Mutations at the interface of an antibody Fv and a STAS domain

The target was a STAS domain-containing protein from Gammaproteobacteria: MSLELVEPGHFKLSGIINFETAPVIELQGRKLLESTSEDRWEISLRGVSQADSSALSVCLSWVRLAREHNKSICFSSMPVKLKALAQVCGIQGLINSVSCLAE

The starting antibody Fv was: VH: QVQLVQSGAEVKKPGASVKVSCKGSGYPISKYYLHWVRQAPGQRLEWIGEISNKARFRYYNQKFKGRVTLTVDISASTAYMELSSLRSEDTAVYYCARELSEDSDGQELGVWGQGTLVTVSS VL: DVVMTQSPLSLPVTPGEPASISCRSSQSLLYFGEINRLNWYLQKPGQSPQLLIYGASDRASGVPDRFSGSGSGTDFTLKISRVEAEDVGVYYCMQTLQEPYTFGQGTKVEIK

Predicted starting complex, target first:
């Protein structure tokens, strides 16, 4: 599975994101994100069913992409297991800074 | 006491649209995912889609090919499901259902509306 | 789509006897290798579905301990240790690993 556009500026990432799948997912997602005209990218991880640290790398690659294009980006519905991995990897603060805010 | 109360039964002709309401009480509707599920007579339950907390995301079963729209009016504490281009096979009871918790991880449907019968006939 | 298959589809039972319902999925329901995305619902006659079991084995609040769920991956079982009259209805398993979320055909439990 991969990143898909759900609504203007709203995307869903789903499936298995690991060593083998991450490069293709990142590239295809990069092309999709670059093709949108919205100033804000919201990416839901609700559909991710398996992930390792490469999933964090994919997310961070898209954060850099948003900065390059002067866009804002946030992630929502990040799996608890992936948040725990971010803490172990020492990037919990960065991940928190790009989480979508609930009001 | 948490409740979901749905709008009443509807009879529609093929090609029409229907909009079913689901009023939530006893909880902050904007903090929970809400799902829609239907059941045709004598058939299994069928997932239609979901709308996220704060109505930021909508996820649809592709079977409906863009005929379904999910919305929430937060100030009215009411969710809506609109199904367009109705066919006779859309005759079913339509349910709204809330996830068990705000941070539900397994899409456990813990609170259900009473159901709304939609009949599509010529 | 993940196909959910229940057996039996009809289960007449004598009150006080055990009952067992099987649910099989066309693919593993393990989420992050640990958590089964499999829930059980009961729809009593004339009522909306109600959650019985989530995560394959965890009872929802207020569900009697005569209900138990087990299994992992693709094979799951709901057991009722001693069936009571109030347990009649149609039981559904539901997978929530991947969209579209899908239900089994249902198992109608009746008192014979």
């Amino acid at each position: 599975m991969s990143l898909e556009l759900v609504e203007p500026g709203h995307f869903k990432l789903s499936g298995i994101i690991n060593f083998e799948t991450a490069p293709v997912i990142e590239l295809q997602g990069r092309k999709l994100l670059e093709s949108t005209s919205e100033d804000r990218w919201e990416i839901s991880l609700r559909g991710v069913s398996q992930a390792d640290s490469s999933a964090l790398s994919v997310c961070l690659s898209w954060v850099r992409l948003a900065r390059e294009h002067n866009k804002s980006i946030c992630f929502s519905s990040m799996p608890v297991k992936l948040k725990a991995l971010a803490q172990v990897c020492g990037i919990q603060g960065l991940i928190n800074s790009v989480s979508c805010l609930a009001e | 006491q948490v409740q979901l109360v749905q709008s009443g039964a509807e009879v529609k002709k093929p090609g029409a649209s229907v909009k079913v309401s689901c009023k939530g009480s006893g909880y902050p509707i904007s903090k929970y995912y809400l799902h829609w599920v239907r059941q045709a007579p004598g058939q299994r339950l069928e997932w239609i889609g979901e709308i996220s907390n704060k109505a930021r995301f909508r996820y649809y079963n592709q079977k409906f090919k863009g005929r379904v729209t999910l919305t929430v009016d937060i100030s009215a504490s009411t969710a809506y499901m609109e199904l367009s281009s109705l066919r006779s096979e859309d005759t079913a009871v339509y349910y709204c259902a809330r996830e068990l918790s705000e941070d539900s991880d397994g899409q456990e449907l813990g609170v259900w509306g009473q159901g709304t019968l939609v009949t599509v006939s010529s | 789509d993940v196909v959910m298959t229940q057996s039996p589809l009809s289960l007449p039972v004598t009150p006080g006897e055990p009952a067992s319902i099987s649910c099989r999925s066309s693919q593993s329901l393990l989420y992050f290798g640990e958590i089964n995305r499999l829930n059980w619902y009961l729809q009593k006659p004339g009522q909306s579905p109600q959650l019985l079991i989530y995560g394959a084995s965890d009872r929802a609040s207020g569900v009697p301990d005569r209900f138990s769920g087990s299994g992992s991956g693709t094979d799951f079982t709901l057991k009722i240790s001693r069936v009571e009259a109030e347990d009649v209805g149609v039981y559904y398993c539901m997978q929530t690993l991947q969209e579209p979320y899908t239900f089994g055909q249902g198992t109608k439990v009746e008192i014979k």

Residues are numbered sequentially along each chain, and those not marked heavy-chain or light-chain belong to the target. All structures and binding effects described here were predicted by computation, and none was measured.

The site ran from a set of strands, across a loop bearing Arg46, to a helix bearing Lys81. Arg46 formed salt bridges with heavy-chain Glu50 and Glu99 and lay against heavy-chain Tyr33 and Gln107. Heavy-chain CDR-H2 covered the strands, while light-chain Phe32 rested on the stretch from Val48 to Ala51.

1. Heavy-chain Q107G came out ahead of the starting design in the prediction and became the current lead. The CDR-H3 glutamine had leaned on Arg46, which glycine scarcely reached, while heavy-chain Tyr59 gained contact with Val6. Removing the side chain may have let the surrounding interface settle more closely.

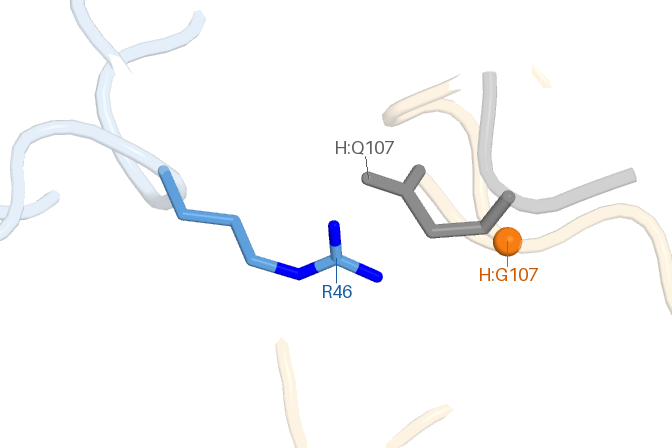
Heavy-chain Q107G is shown beside Arg46, with the old side chain in gray, the new in orange and target residues in blue. The close-ups each come from a single predicted structure, whose polar contacts are dashed; the text counts only contacts that most of the models share.

2. Heavy-chain R58Y + light-chain L97S fell behind the current lead in the prediction and was dropped. The CDR-H2 tyrosine met Glu7 with a neutral hydrogen bond and some packing in place of arginine's salt bridge. In CDR-L3, serine gave up most of leucine's contact with Ser49, and elsewhere light-chain Phe32 parted from Val48. Either mutation could have been responsible.

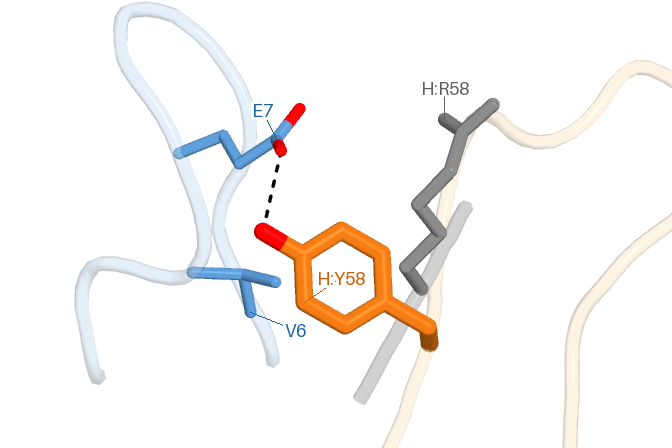
Heavy-chain R58Y is shown with Val6 and Glu7.

3. Light-chain I35Y came out about level in the prediction and was not kept. Neither isoleucine nor tyrosine made lasting contact with the target from this CDR-L1 position, so the ring apparently had nothing to engage.

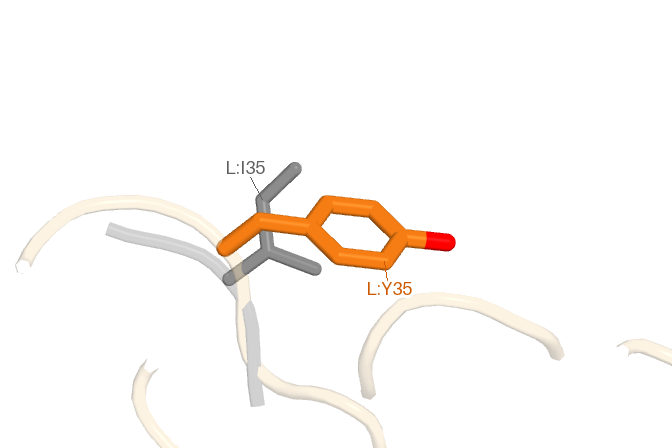
Light-chain I35Y is shown with no target residue near enough to draw.

4. With heavy-chain S104P, the mutant moved ahead in the prediction and became the current lead. Serine had made no persistent contact, whereas proline lay against Ser77 and hydrogen-bonded to Arg46 through its backbone. Neighbouring heavy-chain Asp105 now met Pro79 and Val80 and hydrogen-bonded to the Val80 backbone. Proline restricts backbone rotation and may have favored a CDR-H3 shape that reached the target.

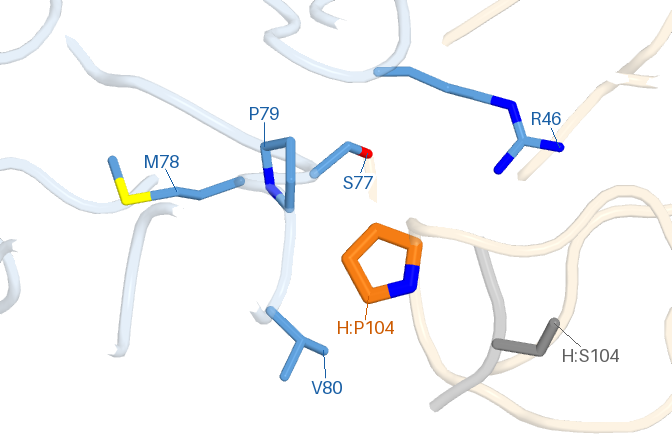
Heavy-chain S104P is shown with Arg46 and Ser77 through Val80, the old binder overlaid on the new pose.

5. Light-chain G33N left the prediction essentially unchanged, and the current lead stood. Where the CDR-L1 glycine had only brushed Gln50, asparagine hydrogen-bonded to it through both backbone and side chain. Such bonds may do little more than replace those that polar groups make with water.

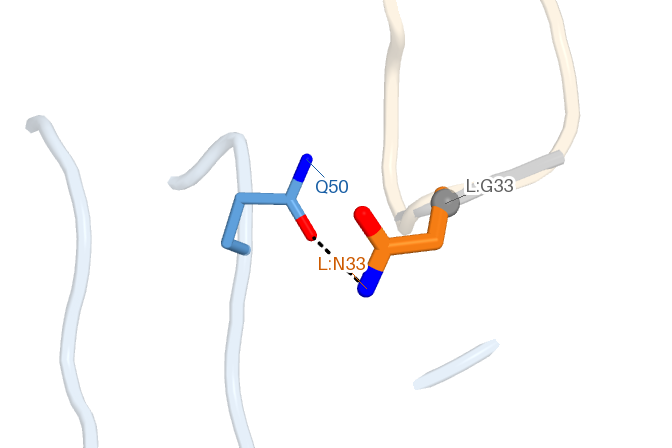
Light-chain G33N is shown beside Gln50.

6. Heavy-chain P104L + D105E finished roughly even with the current lead in the prediction and was set aside. Leucine lost proline's contacts, and glutamate lost aspartate's hold on Pro79 and Val80. However, glutamate took over the backbone hydrogen bond to Arg46 and also bonded to Ser77. The loop thus seemed able to engage these partners without proline.

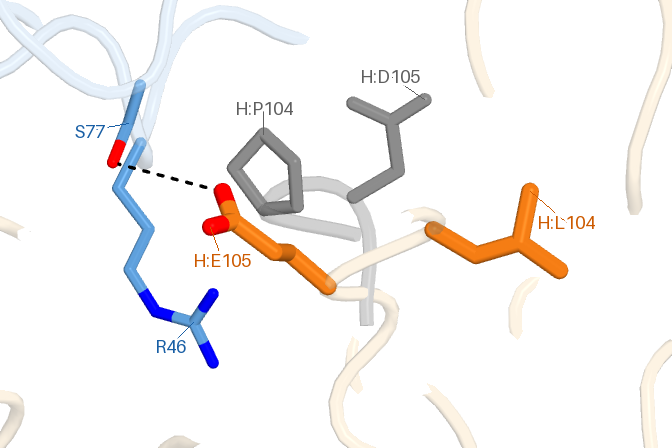
Heavy-chain P104L + D105E is shown with Arg46 and Ser77, the old binder overlaid on the new pose.

7. Heavy-chain Y33D came out far behind in the prediction and was discarded. The CDR-H1 tyrosine had lain against Arg46 and hydrogen-bonded to Ser77, but aspartate held neither. Heavy-chain Glu50 also lost its packing against Arg46, and heavy-chain Tyr59 exchanged a bond to Glu4 for contacts with Ser44 and Arg46. An arginine already supplied with acidic partners probably gained more from an aromatic wall than from another short carboxylate.

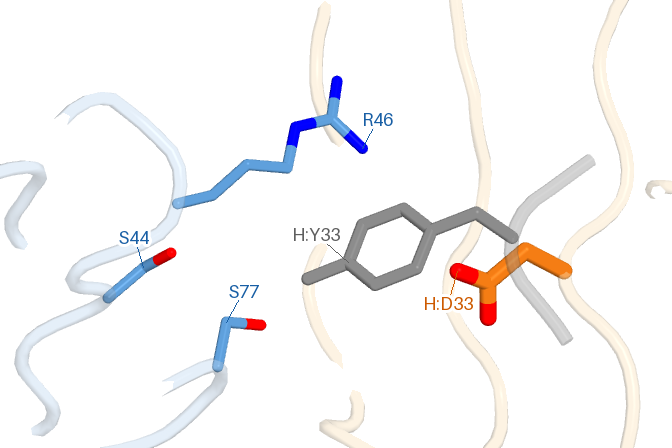
Heavy-chain Y33D is shown with Ser44, Arg46 and Ser77.

8. Heavy-chain Y33D + R56Y also ended far behind in the prediction and was not kept. The contacts of heavy-chain Tyr33 vanished again. In CDR-H2, replacing arginine removed a like charge near Arg40, but sacrificed a salt bridge to Glu42 and a backbone hydrogen bond to His10. The new tyrosine merely grazed Glu7 and His10. Since Y33D alone had caused a large setback, R56Y could be judged only as failing to rescue it.

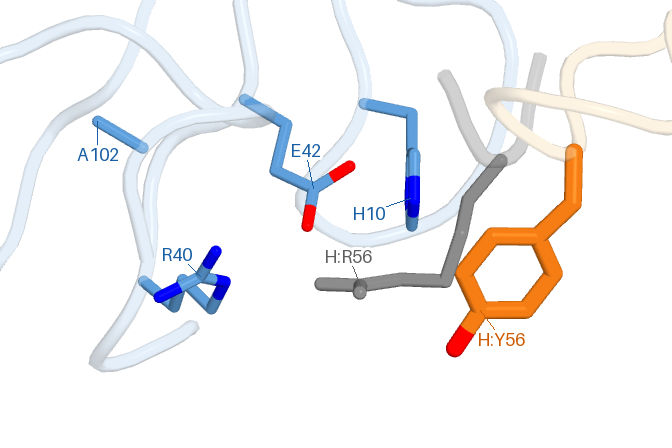
Heavy-chain R56Y is shown with His10, Arg40, Glu42 and Ala102.

9. For heavy-chain G107I + light-chain L97F + light-chain E99S, the prediction placed the mutant behind, and the current lead remained. Isoleucine restored bulk against Arg46, phenylalanine met Ser49 as leucine had, and serine gave up the CDR-L3 salt bridge to Lys12. Heavy-chain Tyr59 also lost Glu4 and Val6. The missing charge pair and renewed crowding at Arg46 were both plausible causes, but neither was isolated.

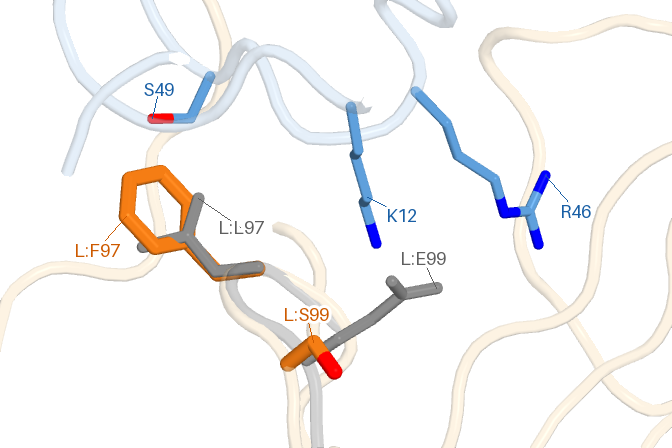
Light-chain L97F + E99S is shown with Lys12, Arg46 and Ser49.

10. Heavy-chain K54R + D103S came out ahead in the prediction, and both mutations entered the current lead. The CDR-H2 arginine rested on Ala102, which lysine had hardly reached, while the CDR-H3 serine, like aspartate, only skimmed Val80. Packing appeared between heavy-chain Arg56 and Glu42, heavy-chain Pro104 and Val80, and light-chain Glu34 and Lys81, although heavy-chain Asp105 left Pro79. Arginine's broader end group or a less acidic CDR-H3 may have helped.

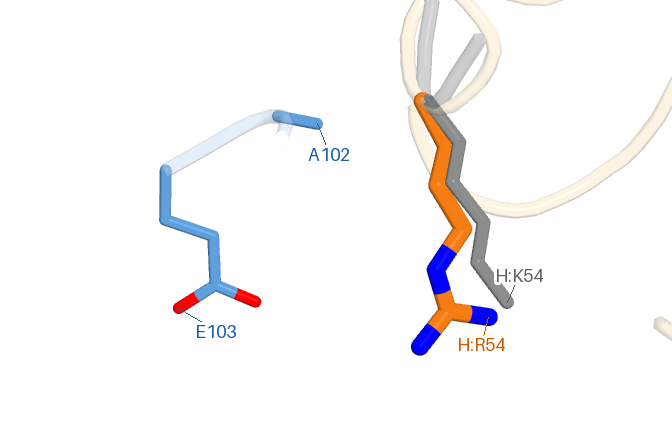
Heavy-chain K54R is shown with Ala102 and Glu103.

11. Heavy-chain S52L + heavy-chain N53A + light-chain G33N pulled ahead in the prediction and became the current lead. Neither CDR-H2 position had held the target before, and now leucine just reached Ser77 while alanine stayed clear. The light-chain asparagine again bonded to Gln50. Heavy-chain Phe57 gained contact with Arg46, though the recently added packing on Glu42 and Lys81 disappeared. Because G33N alone had been neutral earlier, an adjustment of CDR-H2 or a joint effect seemed likely.

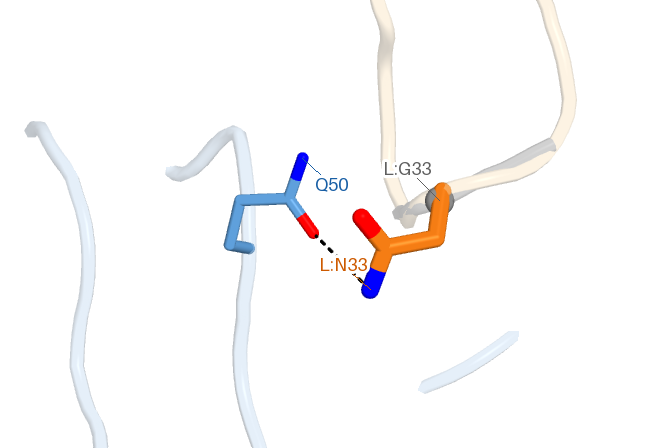
Light-chain G33N is shown with Gln50.

12. Light-chain L97F stayed about level in the prediction and was not adopted. Phenylalanine covered Ser49 as leucine had. New packing elsewhere on Pro79 and Lys81 came with the loss of CDR-L1 backbone bonds to Gln50. This tolerance suggested that the setback of mutant 9 had arisen from its other mutations.

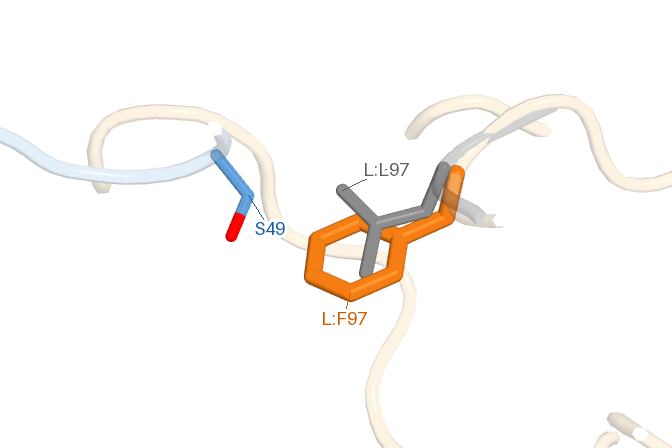
Light-chain L97F is shown beside Ser49.

13. Heavy-chain A55G dropped behind in the prediction, so alanine was retained. Both residues made only glancing contacts, but with glycine, heavy-chain Arg56 lost its backbone bond to His10, and heavy-chain Glu50 and Phe57 lost packing against Arg46. Glycine's flexibility may have loosened CDR-H2.

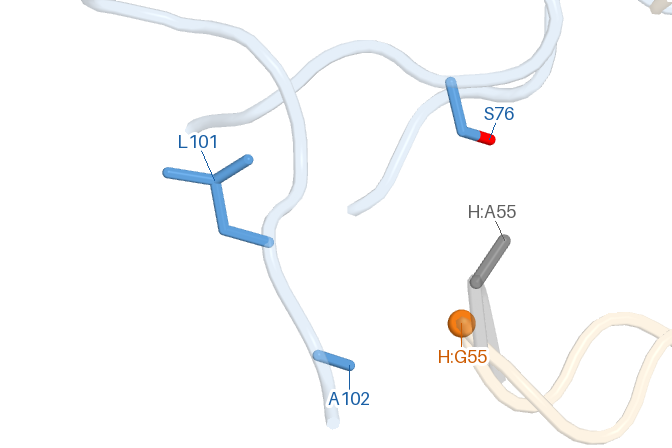
Heavy-chain A55G is shown with Ser76, Leu101 and Ala102.

14. Light-chain N36S came out neither ahead nor behind in the prediction and was left out. Neither side chain engaged the target steadily from this CDR-L1 position, and added packing of light-chain Glu34 on Lys81 brought no evident benefit.

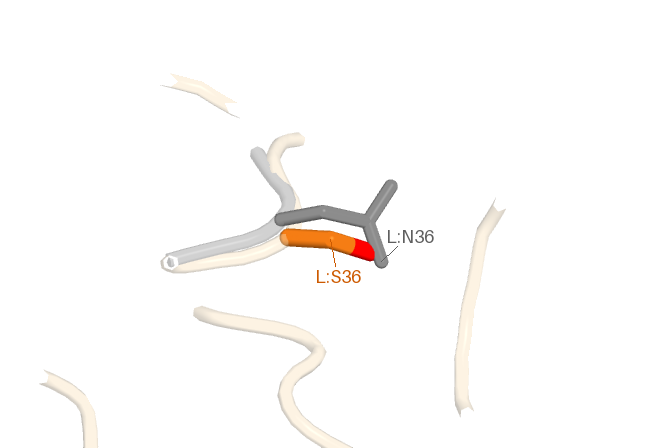
Light-chain N36S is shown with no target residue in drawing range.

15. Light-chain E34Q roughly tied with the current lead in the prediction and was not carried forward. Glutamine replaced the CDR-L1 salt bridge to Lys81 with a hydrogen bond and packing, suggesting that a neutral polar partner of similar length sufficed.

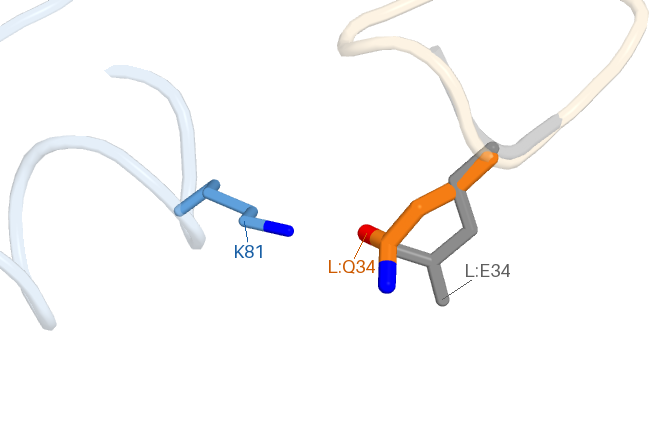
Light-chain E34Q is shown beside Lys81.

The best design was mutant 11, which came out far ahead of the start in the prediction and had a confidently modelled interface. It carried heavy-chain S52L + N53A + K54R + D103S + S104P + Q107G and light-chain G33N.

Its sequence was: VH: QVQLVQSGAEVKKPGASVKVSCKGSGYPISKYYLHWVRQAPGQRLEWIGEILARARFRYYNQKFKGRVTLTVDISASTAYMELSSLRSEDTAVYYCARELSESPDGGELGVWGQGTLVTVSS VL: DVVMTQSPLSLPVTPGEPASISCRSSQSLLYFNEINRLNWYLQKPGQSPQLLIYGASDRASGVPDRFSGSGSGTDFTLKISRVEAEDVGVYYCMQTLQEPYTFGQGTKVEIK

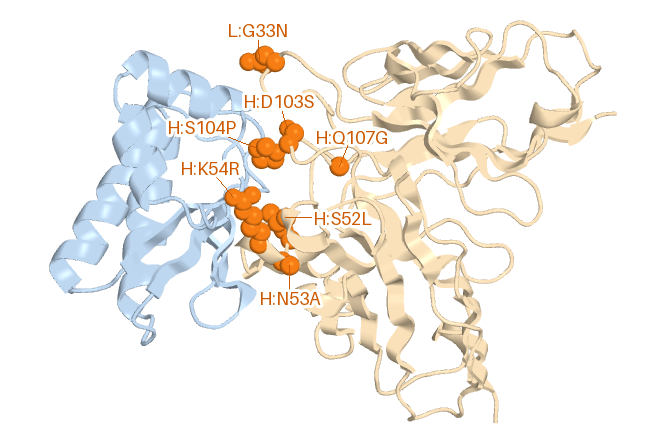
The final complex is shown with the target in pale blue, the binder in pale orange and the mutated side chains as orange spheres.

Overall, the predictions favored a binder that surrounded Arg46 with complementary groups. These were carboxylates from heavy-chain Glu50 and Glu99 and light-chain Glu99, rings from heavy-chain Tyr33 and Phe57, and hydrogen bonds from light-chain Tyr101 and the CDR-H3 backbone. Nearby, they favored glycine at heavy-chain 107 and a loop that reached Ser77, as it did with heavy-chain Pro104.

On the strands, the favored design paired heavy-chain Arg58 with Glu7 and light-chain Glu99 with Lys12, and laid heavy-chain Tyr59 across Glu4, Val6 and Lys12. Around Ser49 it used light-chain Tyr31 and Phe32, with either leucine or phenylalanine tolerated at light-chain 97. Lys81 accepted an acid or an amide at light-chain 34.

The predictions weighed most heavily against aspartate in place of heavy-chain Tyr33, and also against glycine at heavy-chain 55. Removing the salt bridges to Glu7 or Lys12 appeared unfavorable, though those losses were tested only alongside other mutations.